Mutations in a minibinder against MraZ

The target is the transcriptional regulator MraZ from Chloroflexota.

Target sequence: MFLGEYEHTIDDKGRLAIPARFRDALSEGVVITRGFDRCLMGFPRGVWEELARQVSSLPIGSEETRQLQRMLFSGAADMSLDRQGRILIPQNLREFAELGDQAVIAGLNRHFEIWSPRRWQNVLSAMDANASLFAQKLAELRF

Starting binder sequence: SNEEAIEKAIKNMTQIAEEHAKKYSPKDRKRLLSGVEKLVEMAKKGEFKNAQELLQAFLKFLVDFLLSVNQ

The predicted pose of the binder on its target:
């Protein structure tokens, strides 16, 4: 269960420390890929494998399904935490999410996201401006 | 036209959801299809600038659904 937001530094090699509270869930590996809003998504390996299976089972032949598959799979990086609880974010993913020397790690229950601090501030500002609509939209798209 | 592209996207999204929904319990099927219907309503109200924006919302919803259904 990934909860909260944490701001950490990215070192010269592209390494980012994962919050200590997230690390047990990542003990079997972590997959980092592109998110939908110029962020990255991070998944425990088991969660990733199930998502990948489901995405691969979507109706074949649609441009929409192929676009999703390219977004999720072609840039995905499969890795393990190092001894210091860090991941190495590949340069292509750092460029996609516009990451500099700082990142915000935001928990989303079963996965997490990695954002530039500037873009995360835009997300927070948009949520404040549309709080009731945003909450209603989430409730309508969930159980 | 922009309107034609959005209408085509709506048709494709609905078809994907209906075909994929066949795998799920009635409860999960209803949840998937209701979410798509909401996106279609938003699109008809002009809440998306273009078909690409609508597509991104659909794909985000679909990933969220797929993550939830495996619990």
């Amino acid at each position: 269960m990934f909860l909260g937001e944490y701001e950490h530094t990215i070192d010269d090699k592209g390494r980012l420390a994962i919050p200590a509270r997230f690390r047990d869930a990542l003990s079997e590996g972590v997959v980092i890929t592109r998110g939908f809003d110029r962020c990255l998504m991070g998944f425990p390996r088991g969660v990733w494998e199930e998502l990948a299976r489901q995405v691969s089972s979507l109706p074949i032949g649609s441009e929409e399904t192929r676009q999703l598959q390219r977004m999720l799979f072609s840039g995905a990086a499969d890795m393990s935490l190092d001894r210091q609880g860090r991941i190495l974010i590949p340069q292509n993913l750092r460029e996609f999410a516009e990451l500099g020397d700082q990142a915000v790690i935001a928990g989303l229950n079963r996965h997490f996201e990695i954002w530039s601090p500037r873009r995360w501030q835009n997300v927070l500002s948009a949520m404040d401006a549309n709080a009731s609509l945003f909450a209603q939209k989430l409730a309508e798209l969930r159980f | 036209s922009n309107e034609e592209a959005i209408e085509k996207a709506i048709k494709n999204m609905t078809q994907i959801a209906e075909e994929h929904a066949k795998k799920y319990s009635p409860k999960d099927r209803k949840r998937l299809l209701s979410g798509v219907e909401k996106l279609v309503e938003m699109a008809k109200k002009g809440e998306f600038k273009n078909a690409q924006e609508l597509l991104q919302a659909f794909l985000k919803f679909l990933v969220d659904f797929l993550l939830s259904v495996n619990q």

Every structure and binding effect described here is computed, not measured.

The first candidate carries the binder mutations I16V and L67F. Ile16, in helix 1, rests against target Pro59, Ser62 and Glu64. Leu67, in helix 3, meets target Phe43 and Leu51, and its backbone hydrogen-bonds to Arg110. With these mutations, the complex is predicted to weaken greatly. No reliable pose emerges, so contacts cannot explain the loss. The starting sequence remains the working design.

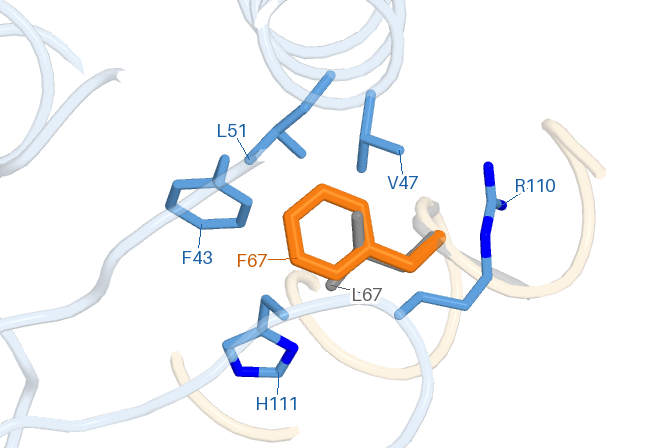
L67F laid onto the earlier pose near target Phe43 and Leu51, with the old side chain gray, the new one orange and target residues blue. Dashes in these pictures mark polar contacts in a single prediction; the text counts only contacts that most of the models share.

N50D alters a binder loop asparagine that has no lasting contact with MraZ. Computation predicts about the same binding. The aspartate makes no lasting contact either, which probably explains the indifference, and it is not kept.

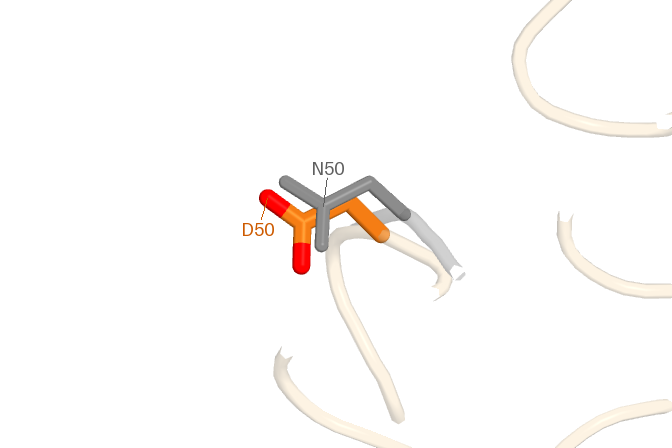
N50D, with no target residue near enough to draw.

D64Y replaces a helix 3 aspartate that also lacks a steady partner. Predicted binding is better, and this candidate becomes the working design. The tyrosine lies against target His111 and hydrogen-bonds to Glu113. Its ring and hydroxyl apparently extend the interface to strand residues that the short acid did not engage.

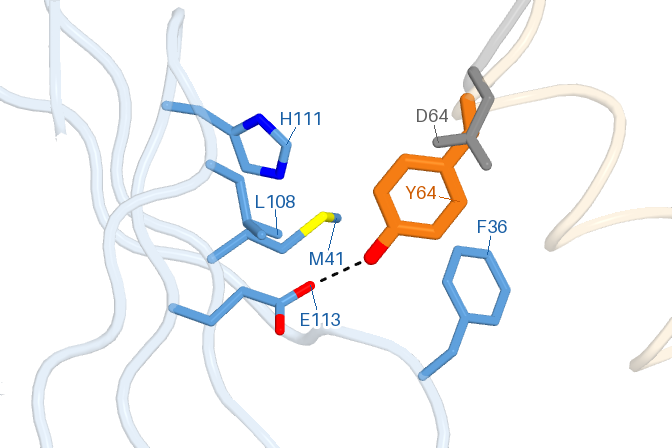
D64Y beside target His111 and Glu113.

I16H and N70W change the isoleucine beside target Pro59 and a loop asparagine that only grazes target Glu50 and Gln54. The computed verdict is much poorer binding. The histidine hydrogen-bonds to the target backbone at Pro59 and Gly61, and the tryptophan covers target Glu50, Leu51 and Gln54. However, binder Asn12 and Lys23 lose hydrogen bonds, suggesting that the new contacts come at the expense of the existing fit.

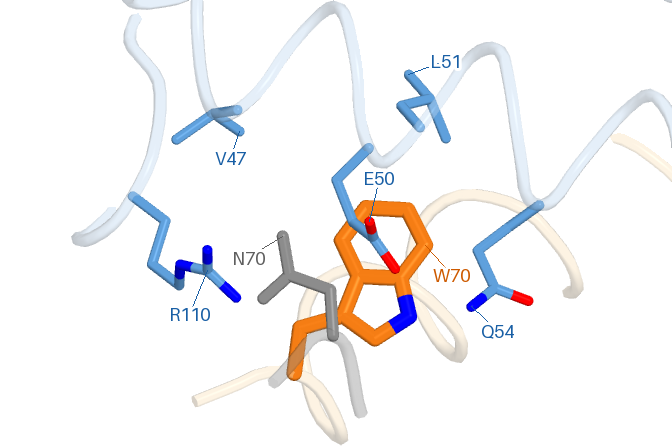
N70W with target Glu50, Leu51 and Gln54.

Q56N and L66E both fall in helix 3, where Gln56 brushes target Phe36 and Gln67, and Leu66 sits against target Leu51 and Gln54. The modeled complex suggests looser binding. The asparagine still skims Phe36, and the glutamate keeps both of the leucine's partners. A charge against nonpolar Leu51 is a plausible cost, although neither mutation is tested alone.

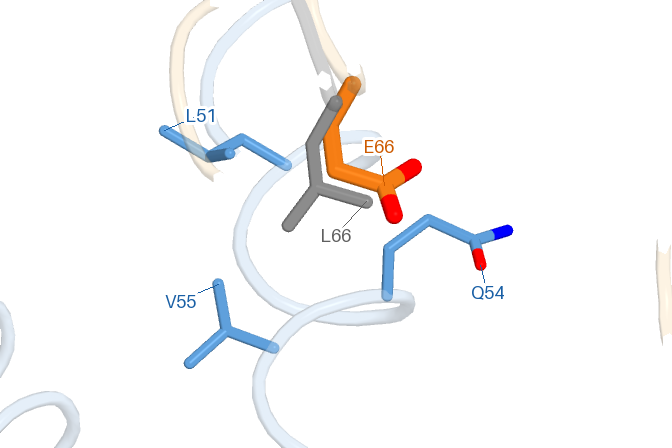
L66E with target Leu51, Gln54 and Val55.

The next candidate combines N12E and K60A. Binder Asn12 hydrogen-bonds to target Glu64, while binder Lys60 touches target Phe36 and forms a salt bridge with Asp37. Owing to the pair, the predicted complex weakens sharply. The alanine still touches Phe36 but cannot form the bridge, and the glutamate brings a like charge close to Glu64. Either change could contribute.

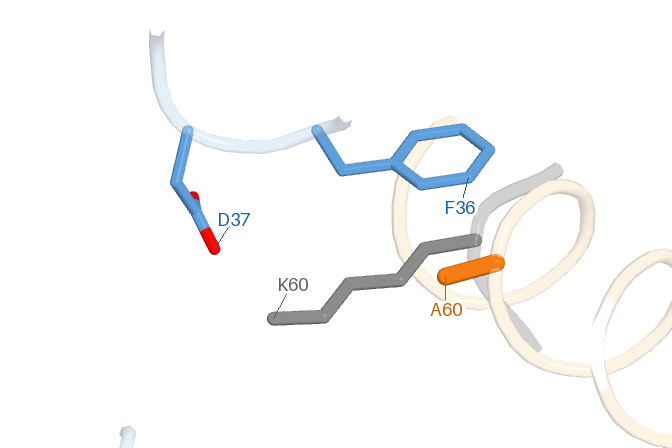
K60A with target Phe36 and Asp37.

A9L and N12D lie in helix 1, where Ala9 has no steady contact and Asn12 bonds to target Glu64. They are predicted to strengthen binding, and both join Tyr64 in the working design. The leucine now reaches Glu64, and the aspartate stays against it despite their shared charge. Added packing may outweigh the repulsion, but the two effects are not separated.

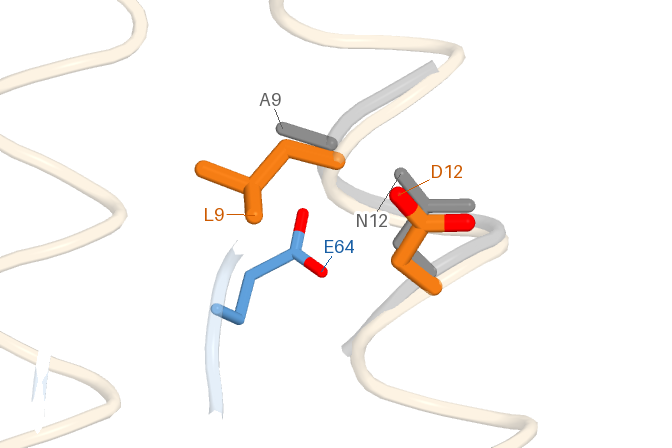
N12D and A9L around target Glu64.

L62W and V63F enlarge two helix 3 residues: Leu62, on target Leu58, and Val63, among target Phe36, Leu51 and Leu68. Against the working design, computed binding is far worse. Both rings find additional partners, the phenylalanine reaching target Met41, Phe43 and Leu72, yet helix 1 loses contacts with target Pro59 and Ser62. The extra bulk may disturb the seating of the neighboring helix.

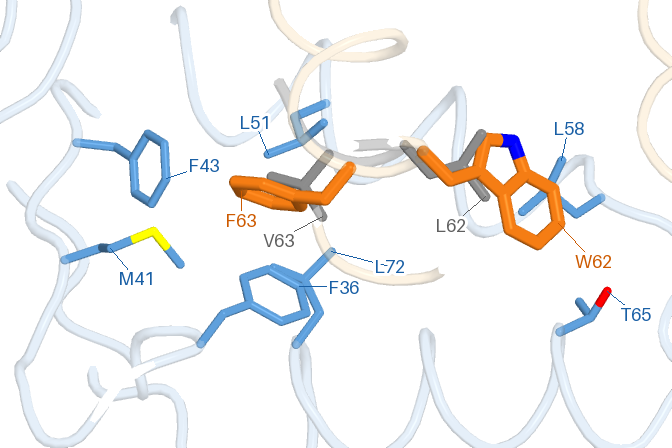
V63F and L62W among target Phe36, Phe43, Leu51 and Leu58.

E47K reverses a binder loop charge that pairs with target Lys137, and L59E replaces a helix 3 leucine touching target Phe36 and Leu68. The prediction is that binding worsens. The salt bridge disappears, and the new glutamate lies against the same two hydrophobic side chains. Both the lost pairing and the partly buried charge are likely penalties.

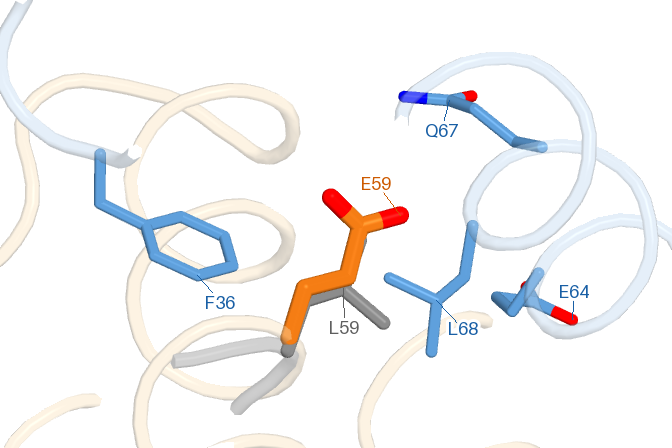
L59E with target Phe36 and Leu68.

I16A alone trims the binder isoleucine that meets target Pro59 and Ser62. The model points to much looser binding. The alanine touches target Ile60 instead, and binder Leu9 and Asp12 both leave target Glu64. Although contacts form elsewhere, the isoleucine's bulk seems necessary to position helix 1 along this target loop.

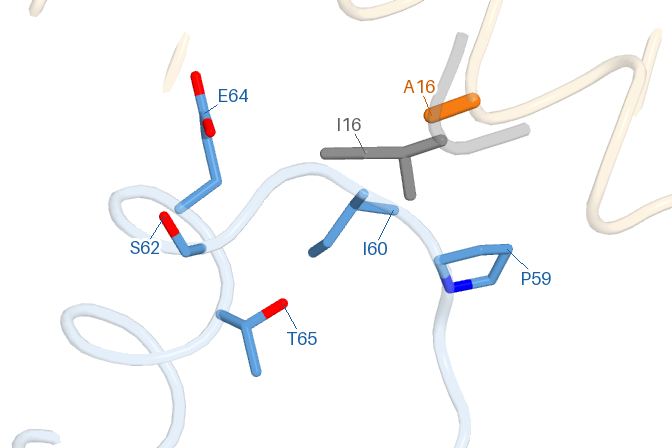
I16A beside target Pro59, Ile60 and Ser62.

Y64K removes the tyrosine at target His111 and Glu113, while N70Y replaces an asparagine that now touches target Glu50 and hydrogen-bonds to Gln54. Together they are expected to weaken the complex greatly. The lysine finds no steady partner, even with acidic Glu113 in the area. Binder Tyr70 keeps the packing but lacks the bond to Gln54. Losing specific interactions at both positions probably accounts for the decline.

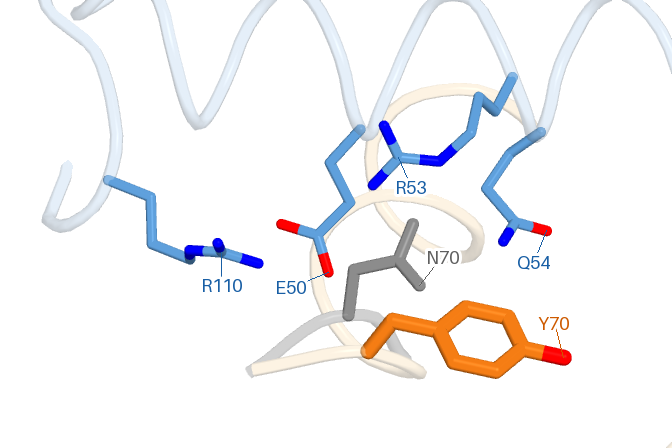
N70Y with target Glu50, Gln54 and Arg110.

H20E changes a helix 1 histidine lying on target Leu58, and L59F changes the leucine at target Phe36 and Leu68. Computation predicts stronger binding, and both enter the working design. The glutamate keeps the Leu58 contact, while the phenylalanine spans target Phe36, Glu64, Gln67 and Leu68. A broad ring plausibly covers this patch more fully, though H20E may also contribute.

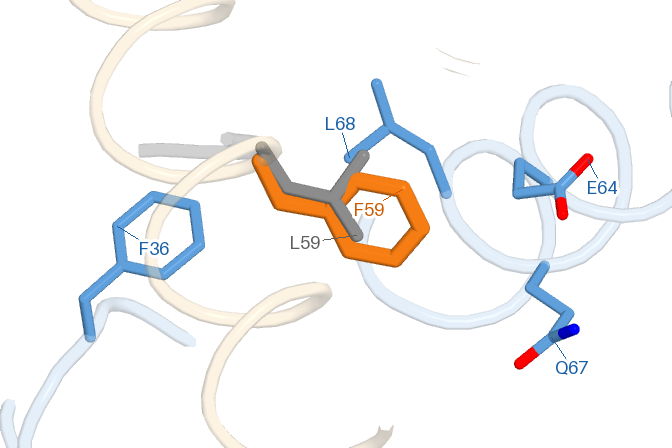
L59F among target Phe36, Glu64, Gln67 and Leu68.

I16R and E19L replace two helix 1 residues that both touch target Pro59. Relative to the working design, predicted binding is far worse. The arginine forms a salt bridge with target Glu64, but neither new residue holds Pro59. The charge pair appears to be a poor substitute for close packing against the loop.

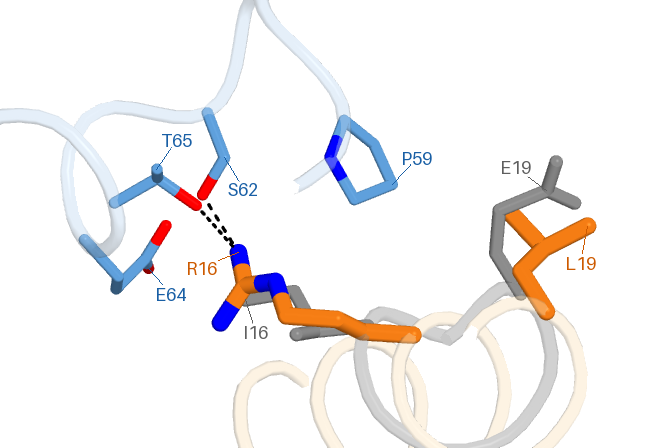
I16R and E19L near target Pro59, Ser62 and Glu64.

D12L removes the binder aspartate that sits close to the like charge of target Glu64. The computed verdict is a large loss of binding. The leucine touches target Ser62 and Glu64, but binder Leu9, Leu62 and Val63 lose their respective contacts with target Glu64, Leu58 and Leu68. Any relief of repulsion seems to be outweighed by disturbed packing in both helices.

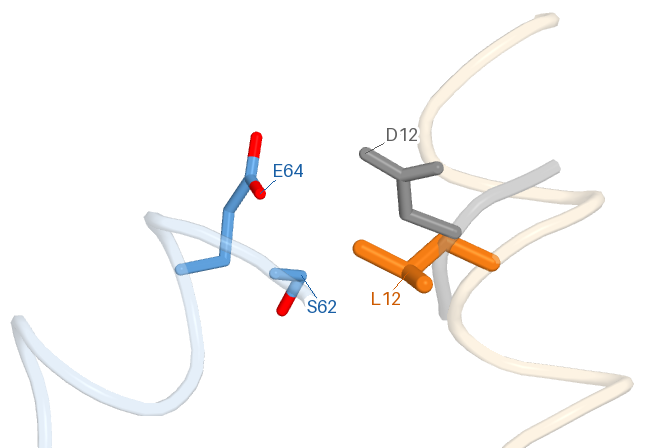
D12L with target Ser62 and Glu64.

F59I exchanges the ring spanning target Phe36, Glu64, Gln67 and Leu68 for a smaller, branched side chain. The modeled complex suggests that binding loosens. The isoleucine misses Glu64, and binder Leu62 and Val63 slip from target Leu58 and Leu51. This single mutation supports the idea that the ring's shape matters beyond its hydrophobicity.

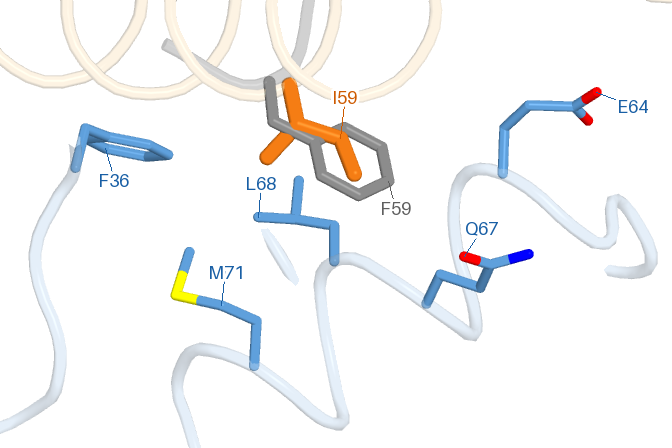
F59I among target Phe36, Glu64, Gln67 and Leu68.

L66G and V69F alter the end of helix 3, where Leu66 meets target Leu51 and Gln54, and Val69 just reaches Gln54. With both changes, the predicted complex weakens markedly. The glycine scarcely meets Gln54, the phenylalanine finds no steady partner, and binder Asn70 loses its bond to Gln54. Glycine probably leaves a gap and may also destabilize the helix.

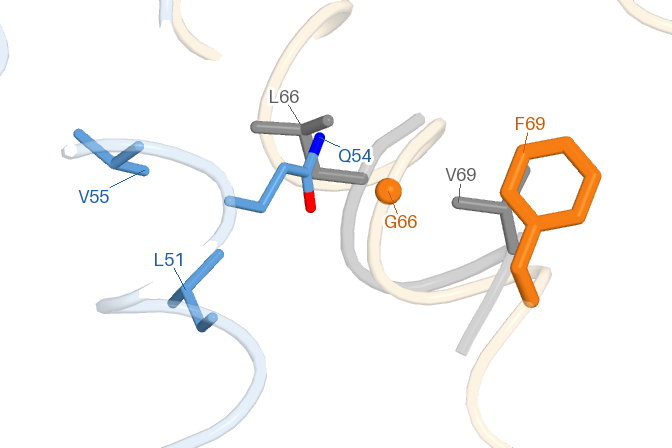
L66G and V69F near target Leu51, Gln54 and Val55.

I16S and F59V shrink the isoleucine at target Pro59 and Ser62 and the ring on the target patch around Phe36. They are predicted to weaken binding greatly. The serine hydrogen-bonds to the backbone of Pro59, the valine retains only target Phe36 and Leu68, and the binder shifts position. Reducing a support on each helix likely permits the movement.

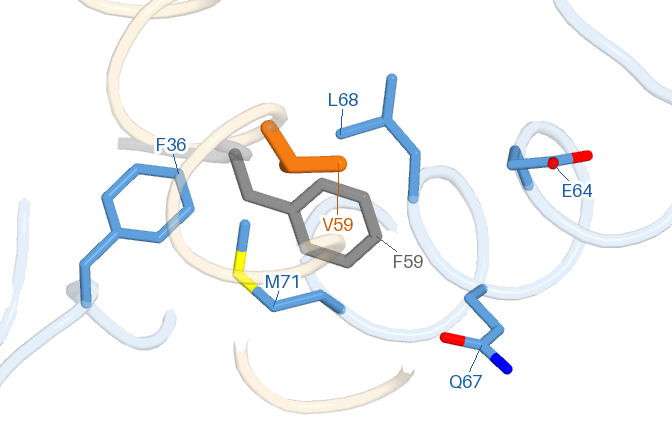
F59V with target Phe36, Gln67 and Leu68.

F59I returns at the same patch, now with L67S, which replaces the leucine on target Phe43 and Leu51. Computed binding falls far below that of the working design, and there is no dependable pose to inspect. Because F59I alone costs less, the small polar serine probably adds to the loss.

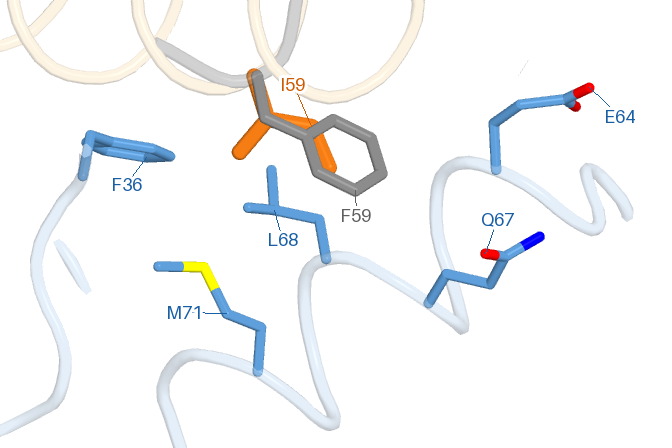
F59I laid onto the earlier pose near target Phe36 and Leu68.

L66F enlarges the binder leucine at target Leu51 and Gln54. The prediction is weaker binding. The ring additionally reaches target Val55 and Leu58, but binder Val63 loses target Leu68 and binder Leu67 loses target Leu51. It seems to gain its contacts by displacing its neighbors.

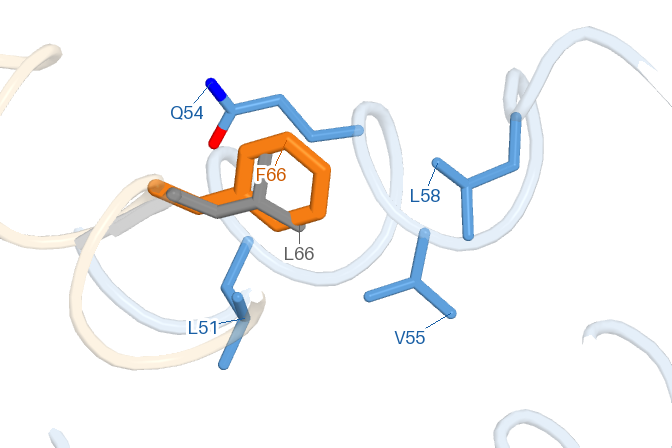
L66F among target Leu51, Gln54, Val55 and Leu58.

The best design overall carries A9L, N12D, H20E, L59F and D64Y. It is predicted to bind far better than the starting sequence, and its interface is modeled with confidence.

Final binder sequence: SNEEAIEKLIKDMTQIAEEEAKKYSPKDRKRLLSGVEKLVEMAKKGEFKNAQELLQAFFKFLVYFLLSVNQ

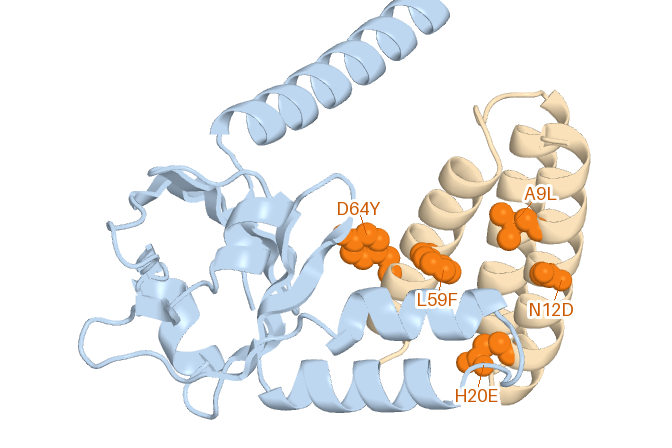
The final complex, with the target pale blue, the binder pale orange and side chains that differ from the start as orange spheres.

The predictions favor a binder whose helix 3 fits closely against the hydrophobic surface of target Phe36, Phe43, Leu51, Leu58 and Leu68. That means an aromatic ring at binder position 59, with moderately sized aliphatic side chains at Leu62, Val63, Leu66 and Leu67. Around this core, the favored design pairs binder Tyr64 with target His111 and Glu113, binder Lys60 with target Asp37, and binder Asn70 with target Gln54. On helix 1, the predictions favor Ile16 against the target's Pro59 loop, and Leu9 together with a short polar residue, Asp12, beside target Glu64.

They argue against shrinking binder positions 16 and 59 or putting leucine at 12 or phenylalanine at 66. Paired mutations also caution against charges at 16, 59 and 66, large rings at 62, 63 and 70, and replacing Leu67. On this target, a new contact tends to help predicted binding only when both helices keep most of their existing fit.